# Mutations at the interface of a nanobody and a Clostridium perfringens GHKL domain

The starting design was a 115-residue nanobody directed at a GHKL domain-containing protein from Clostridium perfringens. It lay across several target strands and their adjoining loops. All structures and outcomes described here were computed, and none was measured.

Target sequence: MTFDEKIQEVTNYNKKLLNNSLINALLNKLYEECNSNNILFDSDCYIPSNICITDLELVNIFNNLSSNAFEACIKQDNTESKWINFKSYVKDDNLLIYQNNSFNGYIKFRNDRLITTKKNKKLHGIGVESIKHIVNEANGMALVKVDKENREFKFLIKIPVAME

Starting nanobody, numbered sequentially rather than by an antibody scheme: QVQLQESGGGLVQAGGSLRLSCAASGSIDSFYRYTWYRQAPGKQREWVATMSRTGNINYASSVEGRFTLSRDNAKNTVYLQMNSLKPEDTAVYYCNLRDDDPSYWGQGTQVTVSS

In silico complex, binder last:
Amino acid sequence: MTFDEKIQEVTNYNKKLLNNSLINALLNKLYEECNSNNILFDSDCYIPSNICITDLELVNIFNNLSSNAFEACIKQDNTESKWINFKSYVKDDNLLIYQNNSFNGYIKFRNDRLITTKKNKKLHGIGVESIKHIVNEANGMALVKVDKENREFKFLIKIPVAME
Amino acid sequence: QVQLQESGGGLVQAGGSLRLSCAASGSIDSFYRYTWYRQAPGKQREWVATMSRTGNINYASSVEGRFTLSRDNAKNTVYLQMNSLKPEDTAVYYCNLRDDDPSYWGQGTQVTVSS
Repeated sequence: MTFDEKIQEVTNYNKKLLNNSLINALLNKLYEECNSNNILFDSDCYIPSNICITDLELVNIFNNLSSNAFEACIKQDNTESKWINFKSYVKDDNLLIYQNNSFNGYIKFRNDRLITTKKNKKLHGIGVESIKHIVNEANGMALVKVDKENREFKFLIKIPVAME
Repeated sequence: QVQLQESGGGLVQAGGSLRLSCAASGSIDSFYRYTWYRQAPGKQREWVATMSRTGNINYASSVEGRFTLSRDNAKNTVYLQMNSLKPEDTAVYYCNLRDDDPSYWGQGTQVTVSS
């Protein structure tokens, strides 16, 4: 390996770290917020460089998932387990993103809605419908499941990766 | 499919200790939640303690400082060390492990704390 090849290898390694660092930084910030609020947080995310969405779209997906999960946990009382989990990996030419979190078991709007947090929707960024739009435009899939018995939200997002 | 079996329950005097075990029939490395619950007769199920996959632990305030949650991945076992037991700790204790879908439950082990 020549000196120039060693320099290029180090430069390529730094580019790979930078490409992952946007999501890593977001998840590290969520980890710190979770620790401050007695919420267990785990992540095991691999983000490939060749996904069929933009970096901004990917960041918007993770921000929306993070904001929704954190808000759900904050609404729980202190006698309940509070936790957030992220996992991502590539399988069958797709990036799979799993995001699960605990919640208090209530998912309907109140009839006295003027007191609700709905006016804060604009402050939370992209909603679930925006995630579905981004993913569908990339020929992917977004699935949301609610497990009321275990008080758990489950998100599965599937996004194609480009052939290299 | 993973099967869970709790053990280590029994009758103990107040102030005593017990160690509960939750043995799994397969690897527990892939789960993201390792939880103990308890349920006394006629009461709703109560959360006791949860461990994340990376080993961070939260306890219910009623047991913090007295109970210790741990796991041994090589033995596929989750533990609950219960010290300074009180009559209020009397319940059936359940182990719950979660992955993507479904959640796995054991059948429970009875803990009875006499005054």

The binder's CDR2 covered target Leu40 and hydrogen-bonded to target Asp42, while framework Trp47 rested on the target loop from Thr79 to Ser81. In CDR1, Tyr32 and Arg33 lay against target Trp83, and CDR3 reached target Asn150, Glu152 and Lys154. Each step mutated the current lead, the best nanobody up to that point.

## 1. Asn58→Gln

Binder Asn58, in CDR2, touched target Leu40 and hydrogen-bonded to the side chain and backbone of target Asn38. Asn58→Gln was a predicted improvement and became the current lead.

Gln58 kept the Leu40 contact and the backbone bond but exchanged the Asn38 side chain for target Ser81, probably thanks to its longer reach. Elsewhere, binder Asp100 traded a bond to target Lys154 for a salt bridge with target Lys87, and binder Ser52 lost its bond to target Asp42.

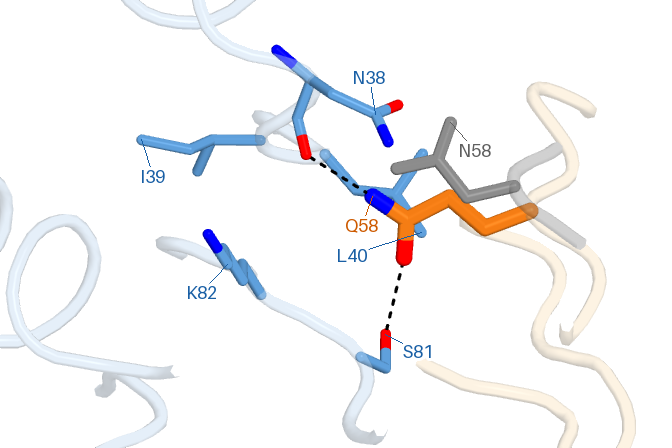
Asn58→Gln beside target Asn38, Leu40 and Ser81, with the old side chain gray, the new one orange and target residues blue. Only one of the repeated predictions is pictured each time, with dashes for its possible hydrogen bonds; some don't hold up in repeat predictions, and the text doesn't count them.

## 2. Thr54→Ser/Asn56→Gln/Ile57→Thr

In CDR2, Thr54 hydrogen-bonded to target Asp42, while Asn56 and Ile57 only grazed target Leu40. The variant's predicted engagement with the target intensified, and all three mutations were carried forward.

Ser54 bonded to target Asp42 through both backbone and side chain, Gln56 reached the backbone of target Phe41, and Thr57 stayed peripheral. Binder Arg53 gained a salt bridge with target Asp44. Better polar pairing along this strand may explain the gain, though no mutation was tested alone.

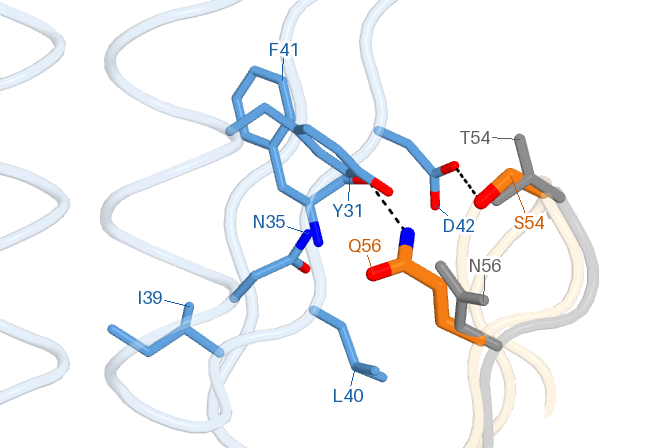
Asn56→Gln and Thr54→Ser beside target Leu40, Phe41 and Asp42.

## 3. Tyr32→Ile/Ser52→Tyr/Arg53→Pro

Binder Tyr32 lay against target Trp83 and Asn85 and bonded to target Asn100 and Glu152. In CDR2, Ser52 contacted target Leu40 and Asp42, and Arg53 held target Asp42 and Asp44. The variant's predicted hold was far weaker, and the current lead stood.

No reliable binding arrangement emerged. Proline cannot donate a backbone hydrogen bond and isoleucine lacks tyrosine's hydroxyl, so several interactions may have failed together.

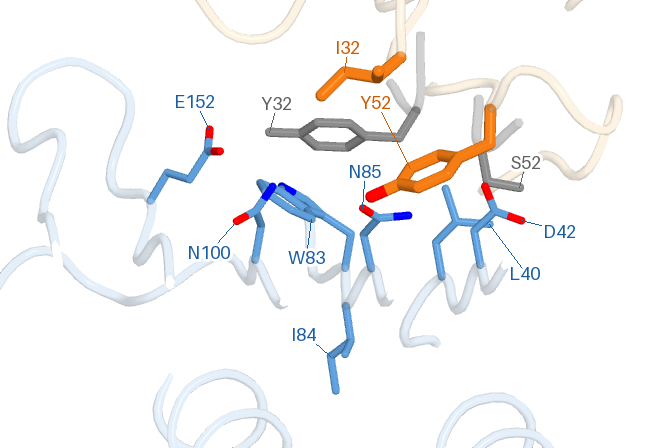
Ser52→Tyr and Tyr32→Ile with target Leu40, Asp42, Trp83 and Glu152.

## 4. Ser52→Glu

Binder Ser52 touched target Leu40 and hydrogen-bonded to target Asp42. Tested alone, Ser52→Glu was predicted to impair binding and was not kept.

Glu52 still met Leu40 but placed a negative charge beside Asp42, making repulsion the likely cause. Binder Arg53 swapped its backbone bond to Asp42 for a salt bridge, and binder Tyr32 lost contact with target Trp83 and Glu152.

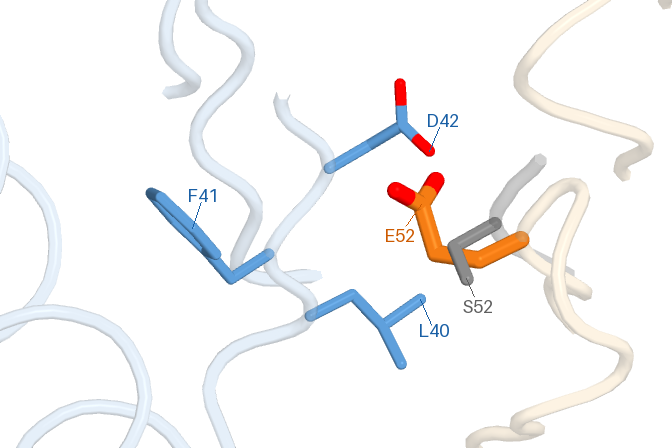
Ser52→Glu beside target Leu40, Phe41 and Asp42.

## 5. Arg33→His/Thr50→Ile/Thr57→Ser/Ser103→Arg

Binder Arg33 rested on target Trp83, and binder Thr50 touched target Leu40 and bonded to target Ser81. Binder Thr57 and Ser103, the latter in CDR3, brushed target Leu40 and Asn150, respectively. The combination was a predicted setback and was dropped.

His33 and Ile50 preserved the packing, but isoleucine could not bond to Ser81. Arg103 formed salt bridges with target Asp147 and Glu152 while approaching the positive target Lys154. That repulsion and the lost bonds, including one from binder Tyr32 to Glu152, may have outweighed the new pairs.

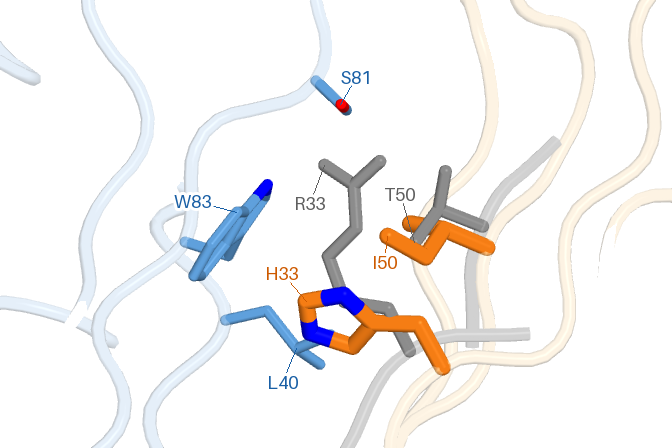
Thr50→Ile and Arg33→His with target Leu40, Ser81 and Trp83.

## 6. Ser52→Lys/Ser54→Tyr

Both binder serines hydrogen-bonded to target Asp42. With Ser52→Lys/Ser54→Tyr, predicted engagement faded sharply, leaving the current lead in place.

The variant could not be placed on the target with confidence. Although lysine complements aspartate in charge, the two replacements together may have disrupted the close hydrogen bonding around Asp42.

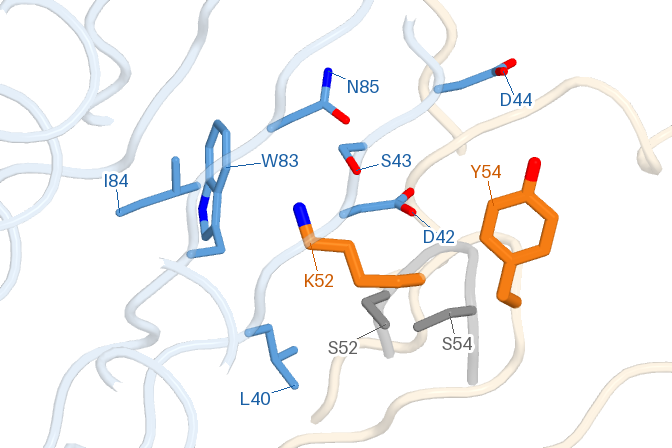
Ser52→Lys and Ser54→Tyr near target Leu40, Asp42 and Asp44.

## 7. Arg33→Trp/Ser52→Met/Arg98→Ser

Binder Arg33 contacted target Trp83, and binder Ser52 contacted target Leu40 and Asp42. In CDR3, Arg98 touched target Asn150 and formed a salt bridge with target Glu152. The variant's modelled hold was much weaker, and it was set aside.

Its position on the target was too uncertain to assign contacts. Removing two positive charges near acidic target residues while adding bulk was a possible cause.

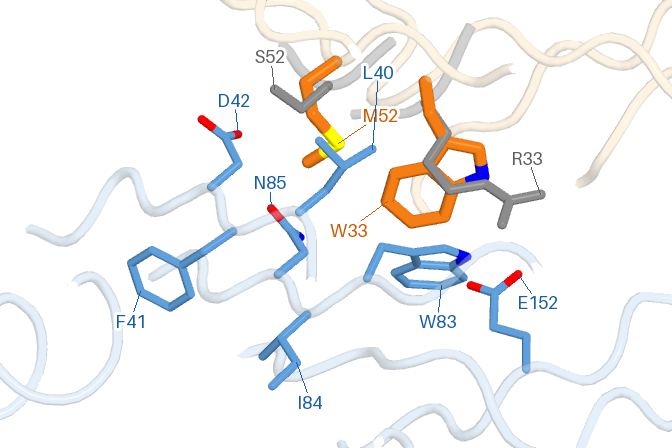
Arg33→Trp and Ser52→Met with target Leu40, Asp42 and Trp83.

## 8. Ser103→Asn

Binder Ser103 made only glancing contact with target Asn150. Ser103→Asn hardly moved predicted binding, so the current lead was retained.

Asn103 formed a hydrogen bond to Asn150. Such a bond may do little more than replace those both groups would otherwise make with water.

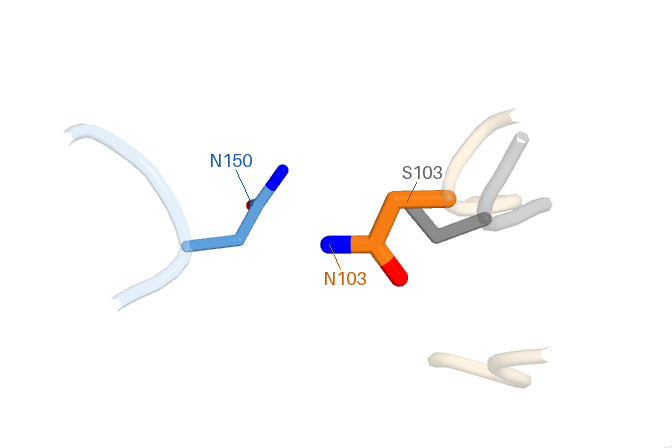
Ser103→Asn beside target Asn150.

## 9. Thr57→Gln

Binder Thr57 sat at the fringe of the interface near target Leu40. Thr57→Gln was predicted to be a wash and was not adopted.

Gln57 remained just as marginal, which probably explains the tolerance. The salt bridge from binder Arg53 to target Asp44 disappeared without evident cost.

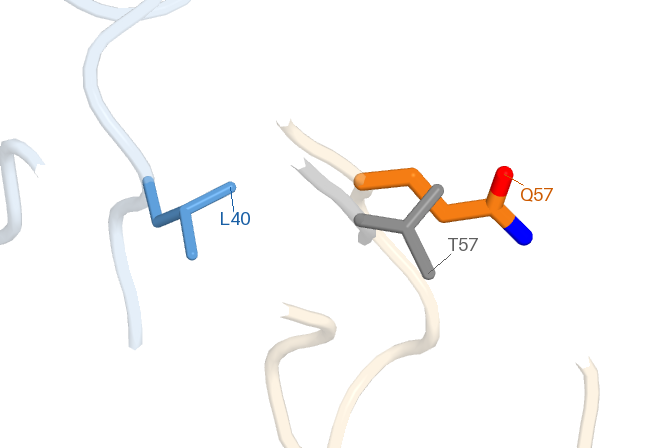
Thr57→Gln near target Leu40.

## 10. Asp29→Ser/Arg98→Ser

Binder Asp29, in CDR1, had no stable target contact, whereas binder Arg98 touched target Asn150 and paired with target Glu152. Predicted engagement intensified, and this variant became the current lead.

Ser29 stayed out of contact, and Ser98 scarcely reached Glu152. Instead, binder Arg33 took over the salt bridge, binder Tyr32 settled against Glu152, and binder Trp105 bonded to Asn150. The Arg53 bridge to target Asp44 was lost. Shortening residue 98 may have made room for CDR1, although removing the charge at 29 could also have helped.

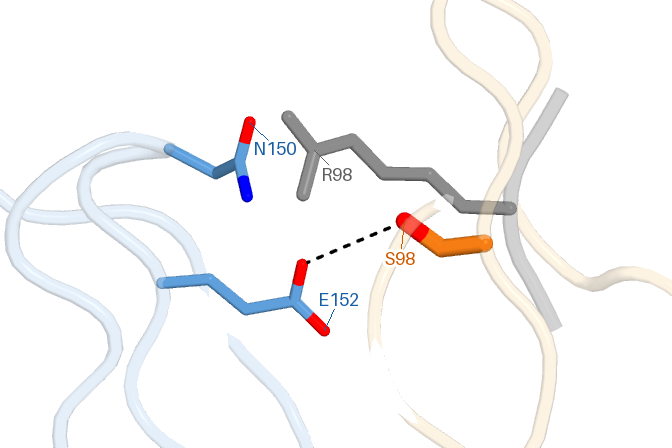
Arg98→Ser beside target Asn150 and Glu152.

## 11. Arg33→Gly/Asn96→Gly/Asp100→Glu

Binder Arg33 now engaged target Trp83 and Glu152. In CDR3, Asn96 bonded to target Asn150, and Asp100 paired with target Lys87 while touching target Tyr98. The variant's predicted hold was far weaker, and it was discarded.

Neither glycine kept a stable contact, and Glu100 retained Tyr98 but lost the salt bridge. Binder Tyr32 also withdrew from Trp83 and Glu152. The loss of both charge pairs, perhaps with added flexibility, likely contributed.

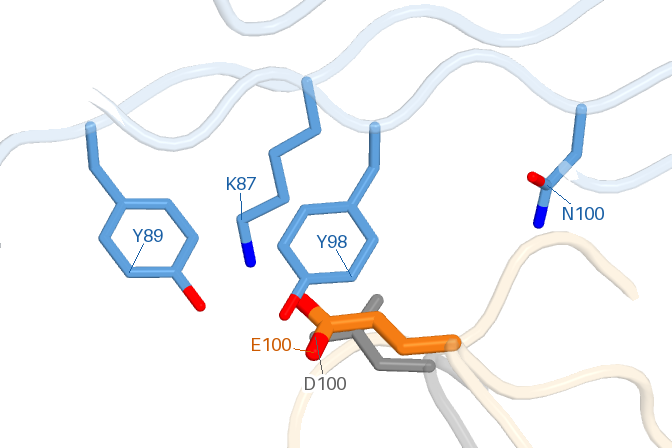
Binder Asp100→Glu with target Lys87, Tyr98 and Asn100.

## 12. Arg33→Asp/Ser103→Asp

Binder Arg33 lay on target Trp83 and paired with target Glu152, while binder Ser103 skimmed target Asp147, Asn150, Glu152 and Lys154. The two aspartates were predicted to impair binding severely and were not kept.

No dependable complex was obtained. The mutations plausibly replaced attraction with repulsion near the acidic Glu152 and Asp147.

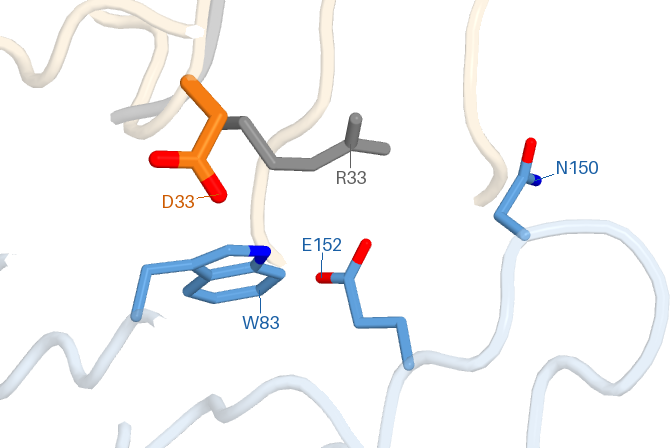
Arg33→Asp laid onto the earlier design's pose, with target Trp83, Asn150 and Glu152.

## 13. Arg53→Lys

Binder Arg53 bonded to target Asp42 through its backbone and to target Asn85 through its side chain. Arg53→Lys was predicted to make little difference, and the current lead stood.

Lys53 kept only the backbone bond, suggesting that the link to Asn85 contributed little.

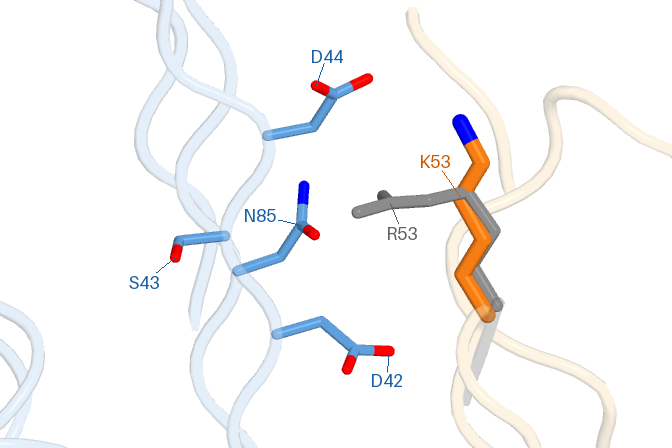
Arg53→Lys near target Asp42, Asp44 and Asn85.

## 14. Arg33→Tyr

This step changed only binder Arg33, the partner of target Trp83 and Glu152. Predicted engagement faded, so arginine was retained.

Tyr33 touched target Leu40, Trp83 and Asn85 and bonded to the backbone of target Ile84. However, the salt bridge vanished, as did binder Tyr32's contacts with Trp83 and Glu152. Aromatic packing apparently could not make up for them.

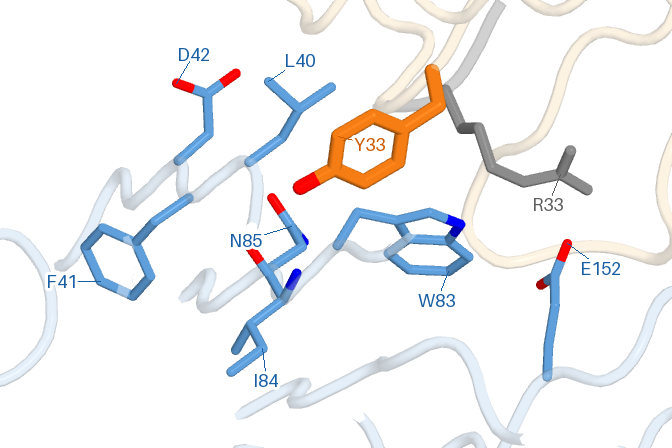
Arg33→Tyr with target Leu40, Trp83, Ile84, Asn85 and Glu152.

## 15. Tyr32→Asp/Ser52→Leu/Arg53→Lys/Ser103→Asn

Binder Tyr32 contacted target Trp83, Asn85, Asn100 and Glu152. Binder Ser52 and Arg53 bonded to target Asp42, and binder Ser103 lay loosely near target Asn150 and Glu152. The variant's predicted hold was stronger, and it became the current lead.

Asp32 formed a salt bridge with target Lys87, and Leu52 fitted against target Leu40, Phe41 and Asp42. Lys53 kept its backbone bond, Asn103 touched Asn150 and bonded to Glu152, and binder Asp100 gained a bond to target Asn100. Lys53 and Asn103 had each been neutral alone, the latter in an earlier lead. The new charge pair and leucine packing were therefore the likelier contributors, though neither was isolated.

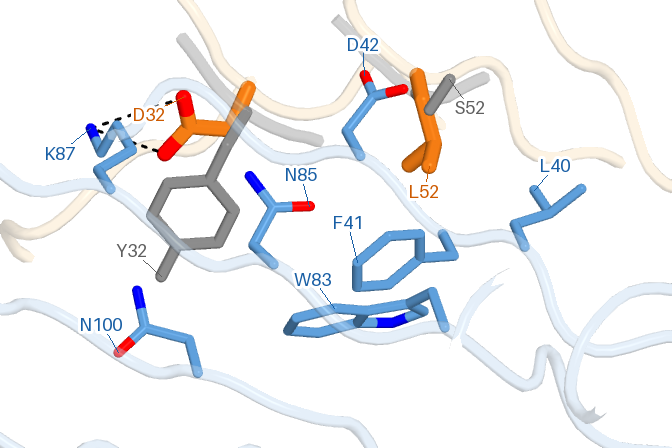
Tyr32→Asp and Ser52→Leu with target Leu40, Phe41, Asp42, Trp83 and Lys87.

## The final design and what the target favors

The best design combined steps 1, 2, 10 and 15. It was predicted to bind far better than the starting nanobody, and its interface was modelled with confidence.

Final sequence: QVQLQESGGGLVQAGGSLRLSCAASGSISSFDRYTWYRQAPGKQREWVATMLKSGQTQYASSVEGRFTLSRDNAKNTVYLQMNSLKPEDTAVYYCNLSDDDPNYWGQGTQVTVSS

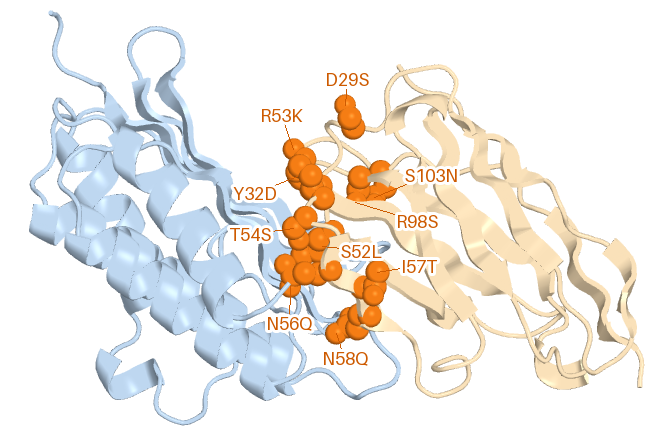
The whole final complex, with the target pale blue, the binder pale orange and side chains that differ from the start as orange spheres.

The predictions favored a CDR2 that combined packing with hydrogen bonds along the target strand from Leu40 to Asp42. Leucine suited binder position 52, while Ser54, Gln56 and the backbone of residue 53 supplied the bonds. Binder Thr50 and Gln58 offered neutral polar groups to target Ser81, beside the loop covered by binder Trp47. Position 53 accepted arginine or lysine, and position 57 threonine or glutamine.

Elsewhere, they favored well-placed charges: aspartates at binder positions 32 and 100 for target Lys87, and arginine at 33 for target Trp83 and Glu152, accompanied by a small residue at 98 and a neutral polar one at 103. They argued against an acid at 52 and against replacing Arg33, since every variant lacking it fared worse. Tyrosine, lysine or methionine at 52, proline at 53, tyrosine at 54 and either charge at 103 appeared only in unfavorable combinations, so they warrant caution without bearing individual blame.